Design review of a minibinder against an SRPBCC family protein

The binder covers an exposed strand edge, the neighbouring loops and a largely hydrophobic helical stretch of an SRPBCC family protein from Anaerolineae, a surface dotted with arginines. The binder has 74 residues and meets this surface with two helices and a short strand.

Target sequence: MGYAQATNDIHAPIEAVWDALNDINQTPAWVEGLERAEVITPPPYGVGTIYTDYNRLGPFLQVTNWQITRFEPYAQQVHESQSRVLPSAMTLTLTAIPEGARLDMAVDYRFLPRFGMMGRLLEKWVMNRLLAQVLKQNQVNLNTYLRHTG

Starting binder: GNFSPEVDREMDEANPRIFGRPSPEIYVIEDDVEEGTEEGEEDDRIDAKFYEWFAEMNAEYLRDVDEILRRHAQ

The predicted pose of the binder on its target:
């Protein structure tokens, strides 16, 4: 099981940050490698919402359904994927701070057992570090995105 | 591991940027394919290519990290 985490302060009101996290269809504007995302279940947004995203991973376009499994307004939401190559759970946590909001992003992931050769210890360390760097970059991008839209 | 700020920065710069890295070749990975069909067999081949590509990217990064660490061990 792999794990990556990044925390950064977002210089925007916590409500604006929360709204940006919920606005799945606009997340390609700030999420690295995301070409398209759209919610496919009817409103309201929350537990049980399913959305599809289209991520570029080098020569691969990964089309993944995510389901929201936890949703605590202005505090936390959990998204889980049933990806056949990289099943993941993403936890987004917000905390109010004087200058805006602190965003923690954590991803738990695993490769499926039938691809066990990919589970070598050193490769897990590399993936954890590379994913954490992407999470950090997404937090930087979110800061920029909210500056221009807020 | 804890690394110095300079080593961390160099390791971040060596990141292959696998998320969003452009490529002329496109292989589509979808989650809803039945096993044992022609579509499922093609997806098994794409999955194998993904894992091979991913392993190659990891190995490339590890070689870059080894070089960075050697330079800072002097």

Every structure and binding effect described here is computed, not measured. Each mutant carries replacements in the binder and is compared with the parent, the best design up to that point.

Mutant 1. p.Tyr27Phe removes the hydroxyl from a strand residue that rests on target Pro59 and Phe60 and pairs its backbone with Pro59 and Leu61. It leaves the binder about equally good in prediction. These contacts all persist, so the hydroxyl appears dispensable.

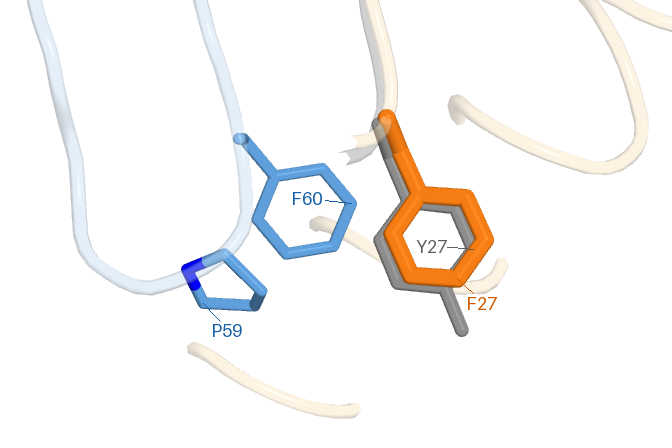
p.Tyr27Phe beside target Pro59 and Phe60, with the old side chain gray, the new one orange and target residues blue. Dashes in these pictures mark polar contacts in a single prediction; a bond that most other predictions lack is treated as absent in the text.

Mutant 2. p.Glu30Ser shortens a strand residue that lies against target Val63 and makes a backbone hydrogen bond to Arg84. The change is probably neutral. Serine keeps the hydrogen bond and gives up the packing, which seems to matter little.

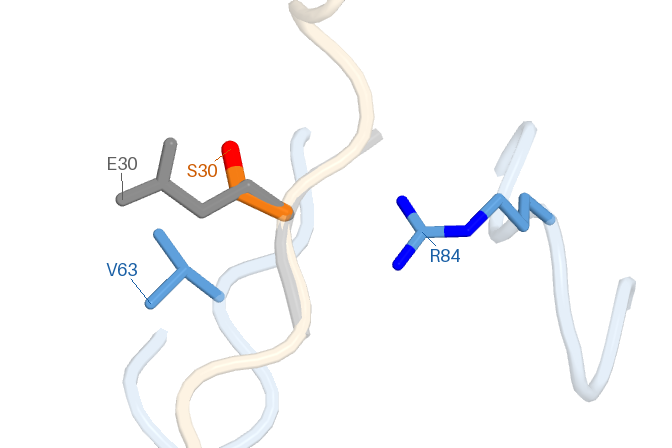
p.Glu30Ser with target Val63 and Arg84.

Mutant 3. p.Gly20Ser + p.Tyr51Phe + p.Tyr61Phe alters residues touching, respectively, the target's Arg56 backbone, Phe115 and Met118, and Val126. Predicted binding is steady. Ser20 loses the backbone bond, Phe51 adds target Leu112 and Leu122, and Phe61 stays on Val126, so gains and losses may cancel.

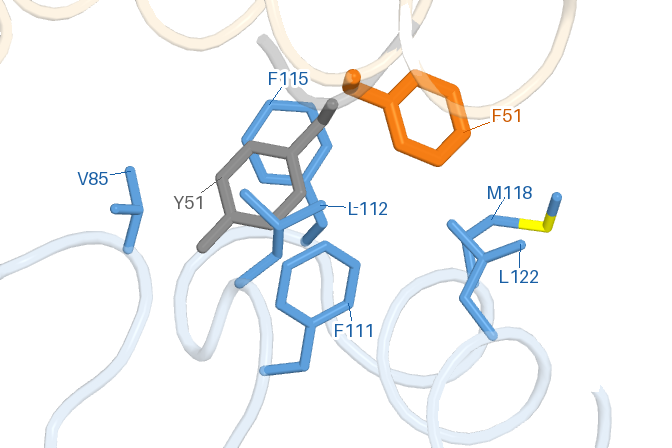
p.Tyr51Phe among target residues including Leu112, Phe115, Met118 and Leu122.

Mutant 4. p.Met11Asp + p.Tyr27Met + p.Val28Phe changes a first-helix methionine lying on target Trp125 and Arg129, the tyrosine on Pro59 and Phe60, and a strand valine grazing Leu61 and Val63. The set leaves a far weaker predicted binder. No reliable pose emerges, so there are no new contacts to read, and no single replacement can be blamed.

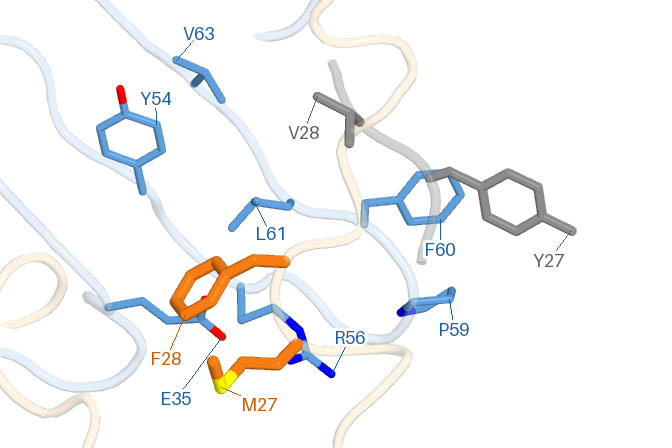
p.Tyr27Met + p.Val28Phe laid onto the parent's pose, near target Pro59, Phe60, Leu61 and Val63.

Mutant 5. p.Phe50Arg puts a charge where the second helix meets target Leu57, Phe60 and Phe111. This is probably a neutral change. Arginine retains only Phe60 of these but hydrogen-bonds to target Gln62, as binder Asp31 now does, which may offset the lost packing.

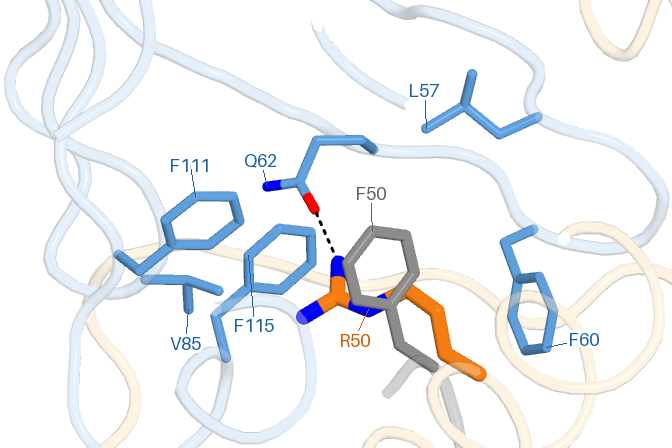
p.Phe50Arg with target Leu57, Phe60, Gln62 and Phe111.

Mutant 6. p.Tyr27Leu replaces the ring on target Pro59 and Phe60 with a branched aliphatic group. Computed binding holds level. Side-chain contact with Pro59 goes, but the backbone pairing and Phe60 contact apparently suffice in this parent.

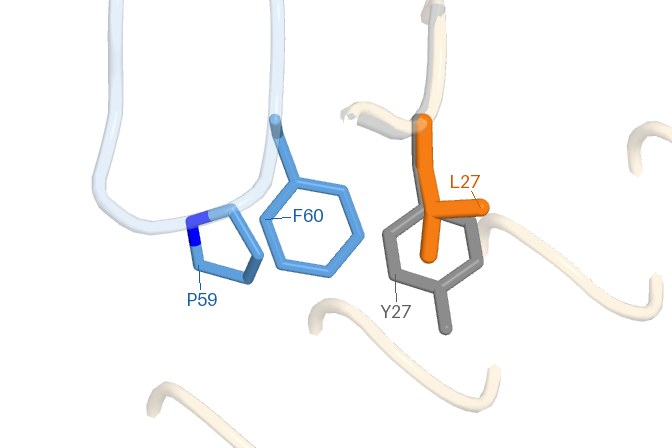
p.Tyr27Leu against target Pro59 and Phe60.

Mutant 7. p.Asn15Met replaces a first-helix residue that touches target Leu130 and hydrogen-bonds to Gln133. It makes a stronger predicted binder, which becomes the parent. Methionine leaves Gln133 and lies along target Arg129 and Leu130, where a long nonpolar chain plausibly fits better than a short amide.

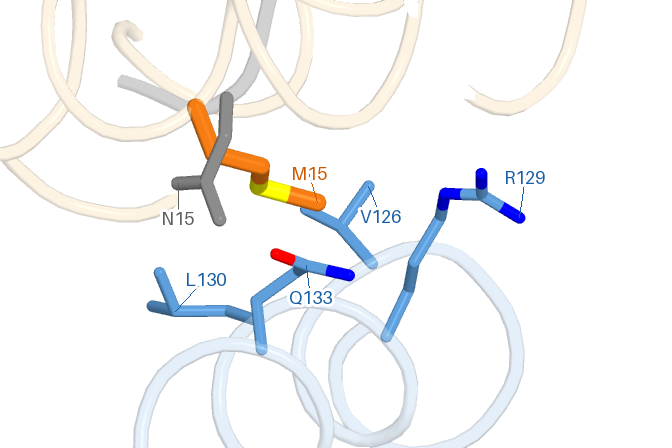
p.Asn15Met with target Val126, Arg129, Leu130 and Gln133.

Mutant 8. p.Phe19Thr + p.Asp44Tyr + p.Leu62Tyr changes a ring now on target Val126 and Leu130, an acid paired with Arg114, and a leucine on Val126. The prediction is a worse binder. Thr19 sits by target Glu32 and Gly33 instead, Tyr44 touches Arg114 without a salt bridge, and Tyr62 extends to Leu122 and Trp125. Lost packing and charge pairing may both contribute, but their effects cannot be separated.

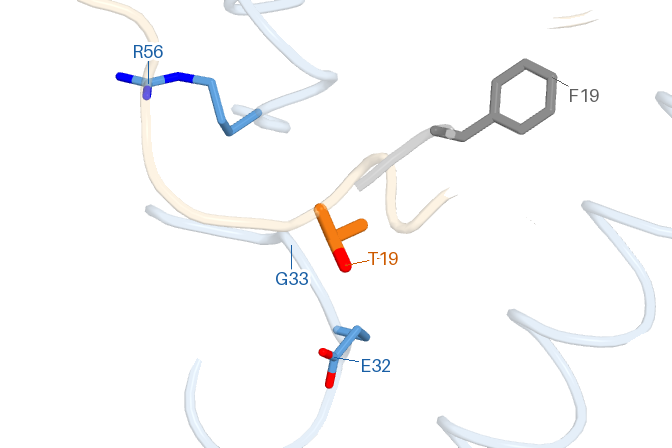
p.Phe19Thr near target Glu32, Gly33 and Arg56, with the parent laid onto the new pose.

Mutant 9. p.Met11Glu makes an acid of the methionine resting on target Arg129. Predicted binding is far lower, and the binder cannot be placed with confidence. Although glutamate could pair with arginine, this position may need a nonpolar chain, or resist another acid between binder Asp8 and Asp12. Either reading also fits mutant 4.

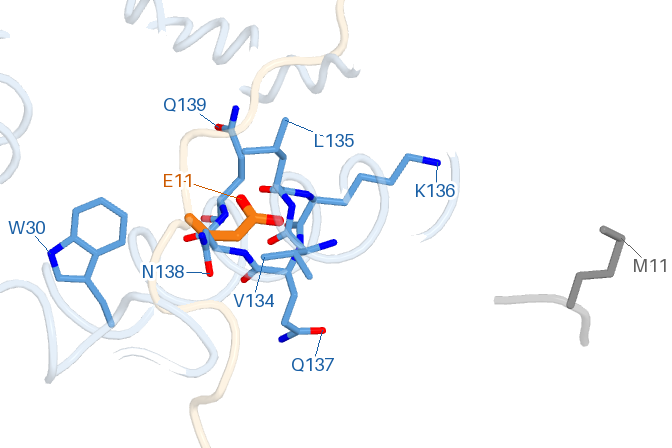
p.Met11Glu laid onto the parent's pose, with target Trp30 and Val134 through Gln139.

Mutant 10. p.Met15Thr shortens the side chain spanning target Arg129 and Leu130. It leaves the binder weaker in prediction. Threonine reaches only Leu130 and is also a poorer helix former, so length and helical preference may explain why methionine outdoes both it and asparagine.

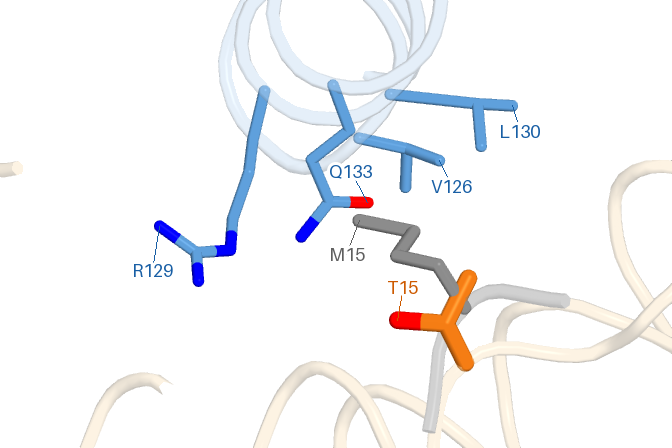
p.Met15Thr with target Val126, Arg129, Leu130 and Gln133.

Mutant 11. p.Phe50Gln removes a ring now nestled among target Leu57, Phe60, Phe111 and Leu112. A worse binder is predicted. Glutamine keeps only Phe60 and lacks the bond to target Gln62 that may have compensated in the arginine mutant, although that had a different parent.

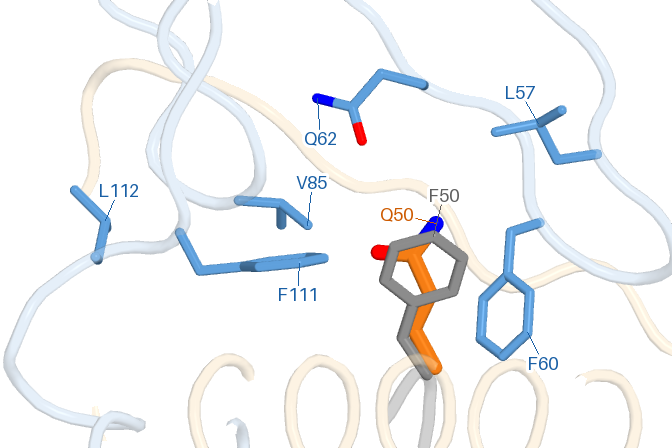
p.Phe50Gln with target Leu57, Phe60, Gln62, Phe111 and Leu112.

Mutant 12. p.Tyr27Leu again removes the ring on target Pro59 and Phe60, now in the parent carrying Met15. Modelled binding is lower. Leucine loses the Pro59 packing just as before, so the local contacts do not explain the different outcome. Tolerance in one parent need not transfer to another.

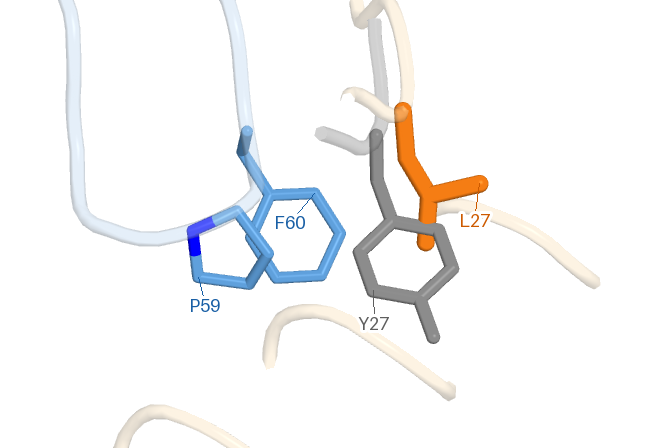
p.Tyr27Leu beside target Pro59 and Phe60.

Mutant 13. p.Asp43Gln + p.Asp47Glu + p.Tyr51Met alters the second helix, where Asp43 pairs with target Arg84, Asp47 with Arg84 and Arg114, and Tyr51 covers Leu112, Phe115, Met118 and Leu122. The set yields a stronger predicted binder and is carried forward. Gln43 loses its salt bridge while binder Asp44 gains one to Arg84. Glu47 holds both arginines and trades target Phe115 for Val85, Met51 releases Leu122, and binder Ala48 meets Phe115. The helix may sit better overall, but no replacement can take individual credit.

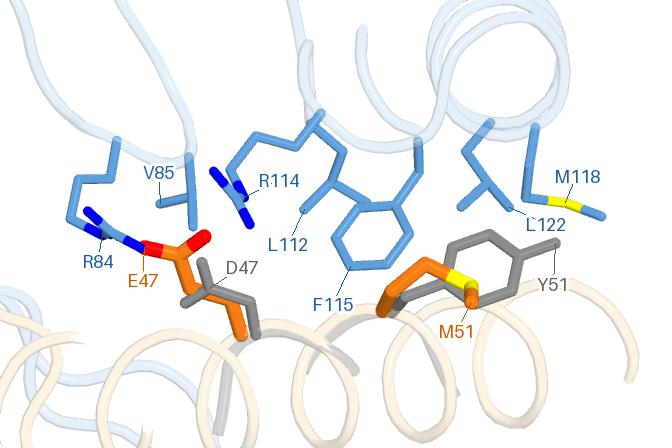
p.Asp47Glu + p.Tyr51Met with target Arg84, Val85, Leu112, Arg114, Phe115 and Met118.

Mutant 14. p.Phe3Gly strips the side chain from a loop residue with no lasting target contact. The result is expected to bind less well. Gly3 makes no lasting contact either, yet binder Phe19 leaves target Val126 and binder Asn58 leaves Leu122 and Trp125. The effect is presumably indirect, perhaps through added flexibility.

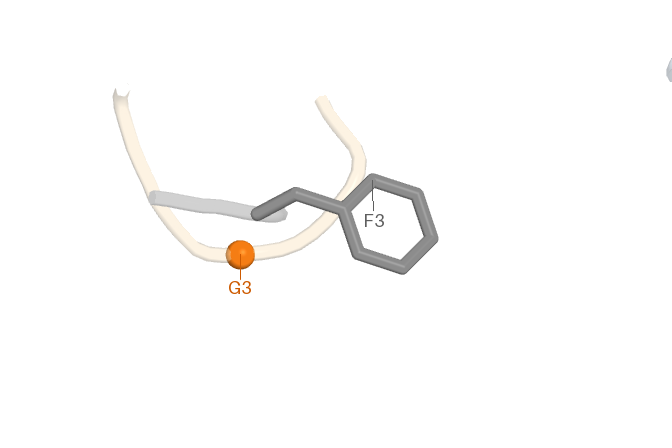
p.Phe3Gly with the parent laid onto the new pose and no target residue near enough to draw.

Mutant 15. p.Phe54Met replaces a second-helix ring surrounded by target Leu57, Phe111, Leu122, Met127 and Leu130. Predicted binding is about the same. Methionine keeps just Phe111 and Met127, suggesting that partial hydrophobic filling is enough here.

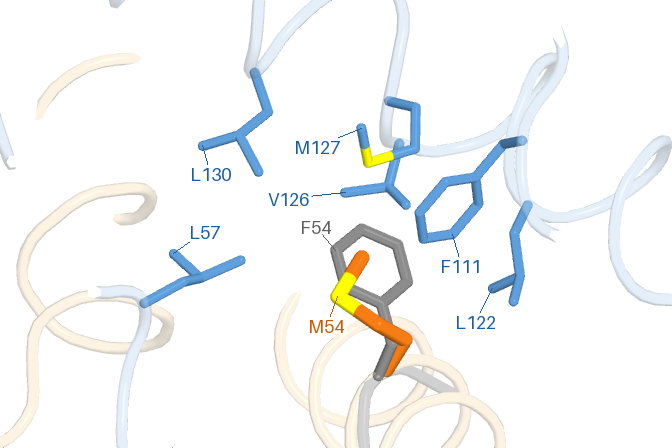
p.Phe54Met among target Leu57, Phe111, Leu122, Met127 and Leu130.

Mutant 16. p.Asp8Glu lengthens a first-helix acid joined to target Arg129 by a salt bridge and a backbone hydrogen bond. It leaves an equally good predicted binder. Only the hydrogen bond remains, so this bridge seems expendable, perhaps because binder Asp12 also pairs with that arginine.

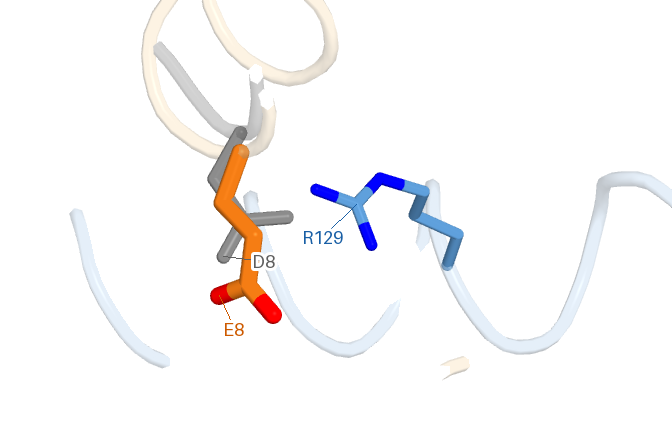
p.Asp8Glu beside target Arg129.

Mutant 17. p.Asn58Ser shrinks a second-helix residue touching target Leu122, Trp125 and Val126. This is predicted to be a better binder and becomes the parent. Serine touches only Val126, which binder Phe54 now reaches too, while binder Tyr61 loosens from target Val126 and Arg129. The smaller side chain may let the helices settle together more comfortably.

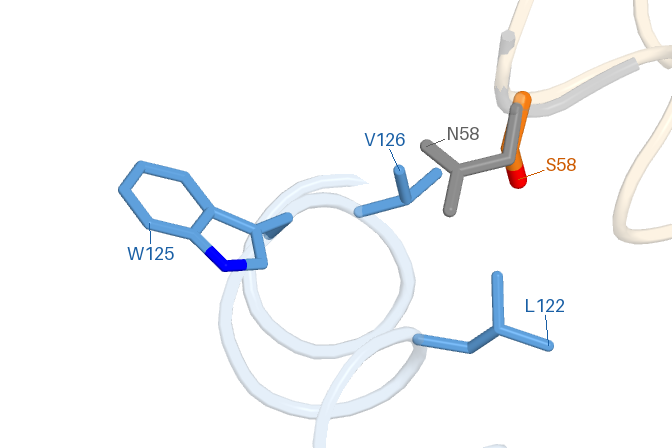
p.Asn58Ser with target Leu122, Trp125 and Val126.

Mutant 18. p.Ile29Lys + p.Phe50Tyr + p.Tyr61Ser changes a strand residue paired with target Leu61 and Val63 and resting on Phe60, Gln62 and Val85, the ring in the adjoining hydrophobic patch, and a tyrosine skimming Val126 and Arg129. Computed binding is far lower. The pose shifts, Lys29 loses the strand pairing, Tyr50 exchanges target Phe111 and Leu112 for a hydrogen bond to Gln62, and Ser61 has no stable contact. A charge at the nonpolar site of Ile29 is a plausible cause, though it is not tested alone.

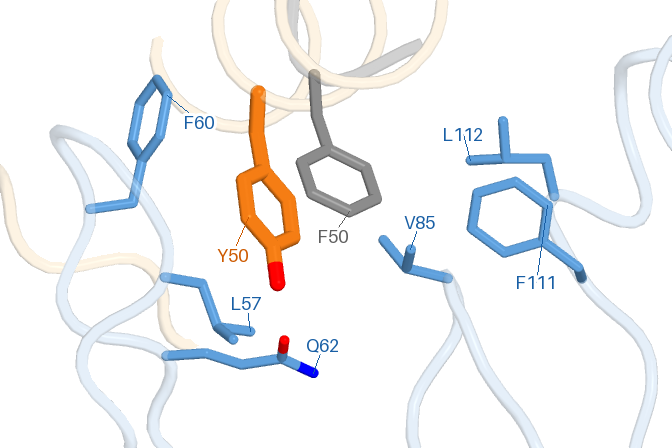
p.Phe50Tyr with target Leu57, Phe60, Gln62, Val85, Phe111 and Leu112.

The best design overall is mutant 17, which carries p.Asn15Met + p.Asp43Gln + p.Asp47Glu + p.Tyr51Met + p.Asn58Ser. It ranks far above the start in predicted binding, and its interface is modelled with confidence.

Final binder: GNFSPEVDREMDEAMPRIFGRPSPEIYVIEDDVEEGTEEGEEQDRIEAKFMEWFAEMSAEYLRDVDEILRRHAQ

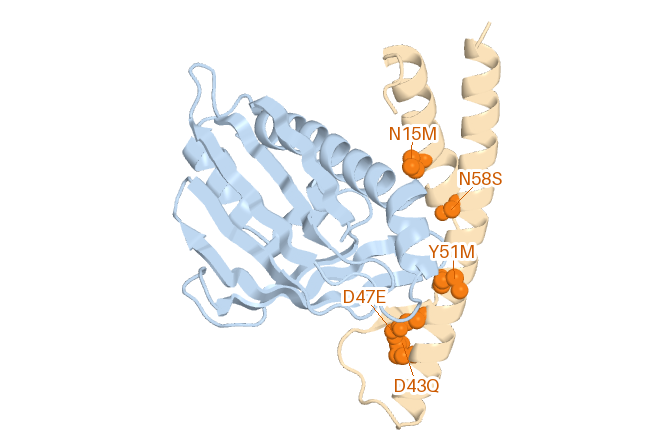
The final complex, with the target pale blue, the binder pale orange and side chains that differ from the start as orange spheres.

Along the target's strand edge, the predictions favor backbone pairing through binder positions 27 and 29, with an aromatic ring the safer choice at 27 and isoleucine retained at 29. Against target Val126, Arg129 and Leu130, they favor methionines at binder positions 11 and 15, with Phe19 alongside. On the binder's second helix, Phe50, Met51, Trp53 and Phe54 cover the hydrophobic surface, with methionine tolerated at 54 and a small serine preferred to asparagine at 58. Acids at 44 and 47 complement target Arg84 and Arg114.

The predictions disfavor an acid at binder position 11, threonine at 15, glutamine at 50 and glycine at 3, even though that last position lies off the interface. Lysine at 29, threonine at 19 and loss of the acid at 44 also deserve caution, although the evidence against them comes only from combined replacements.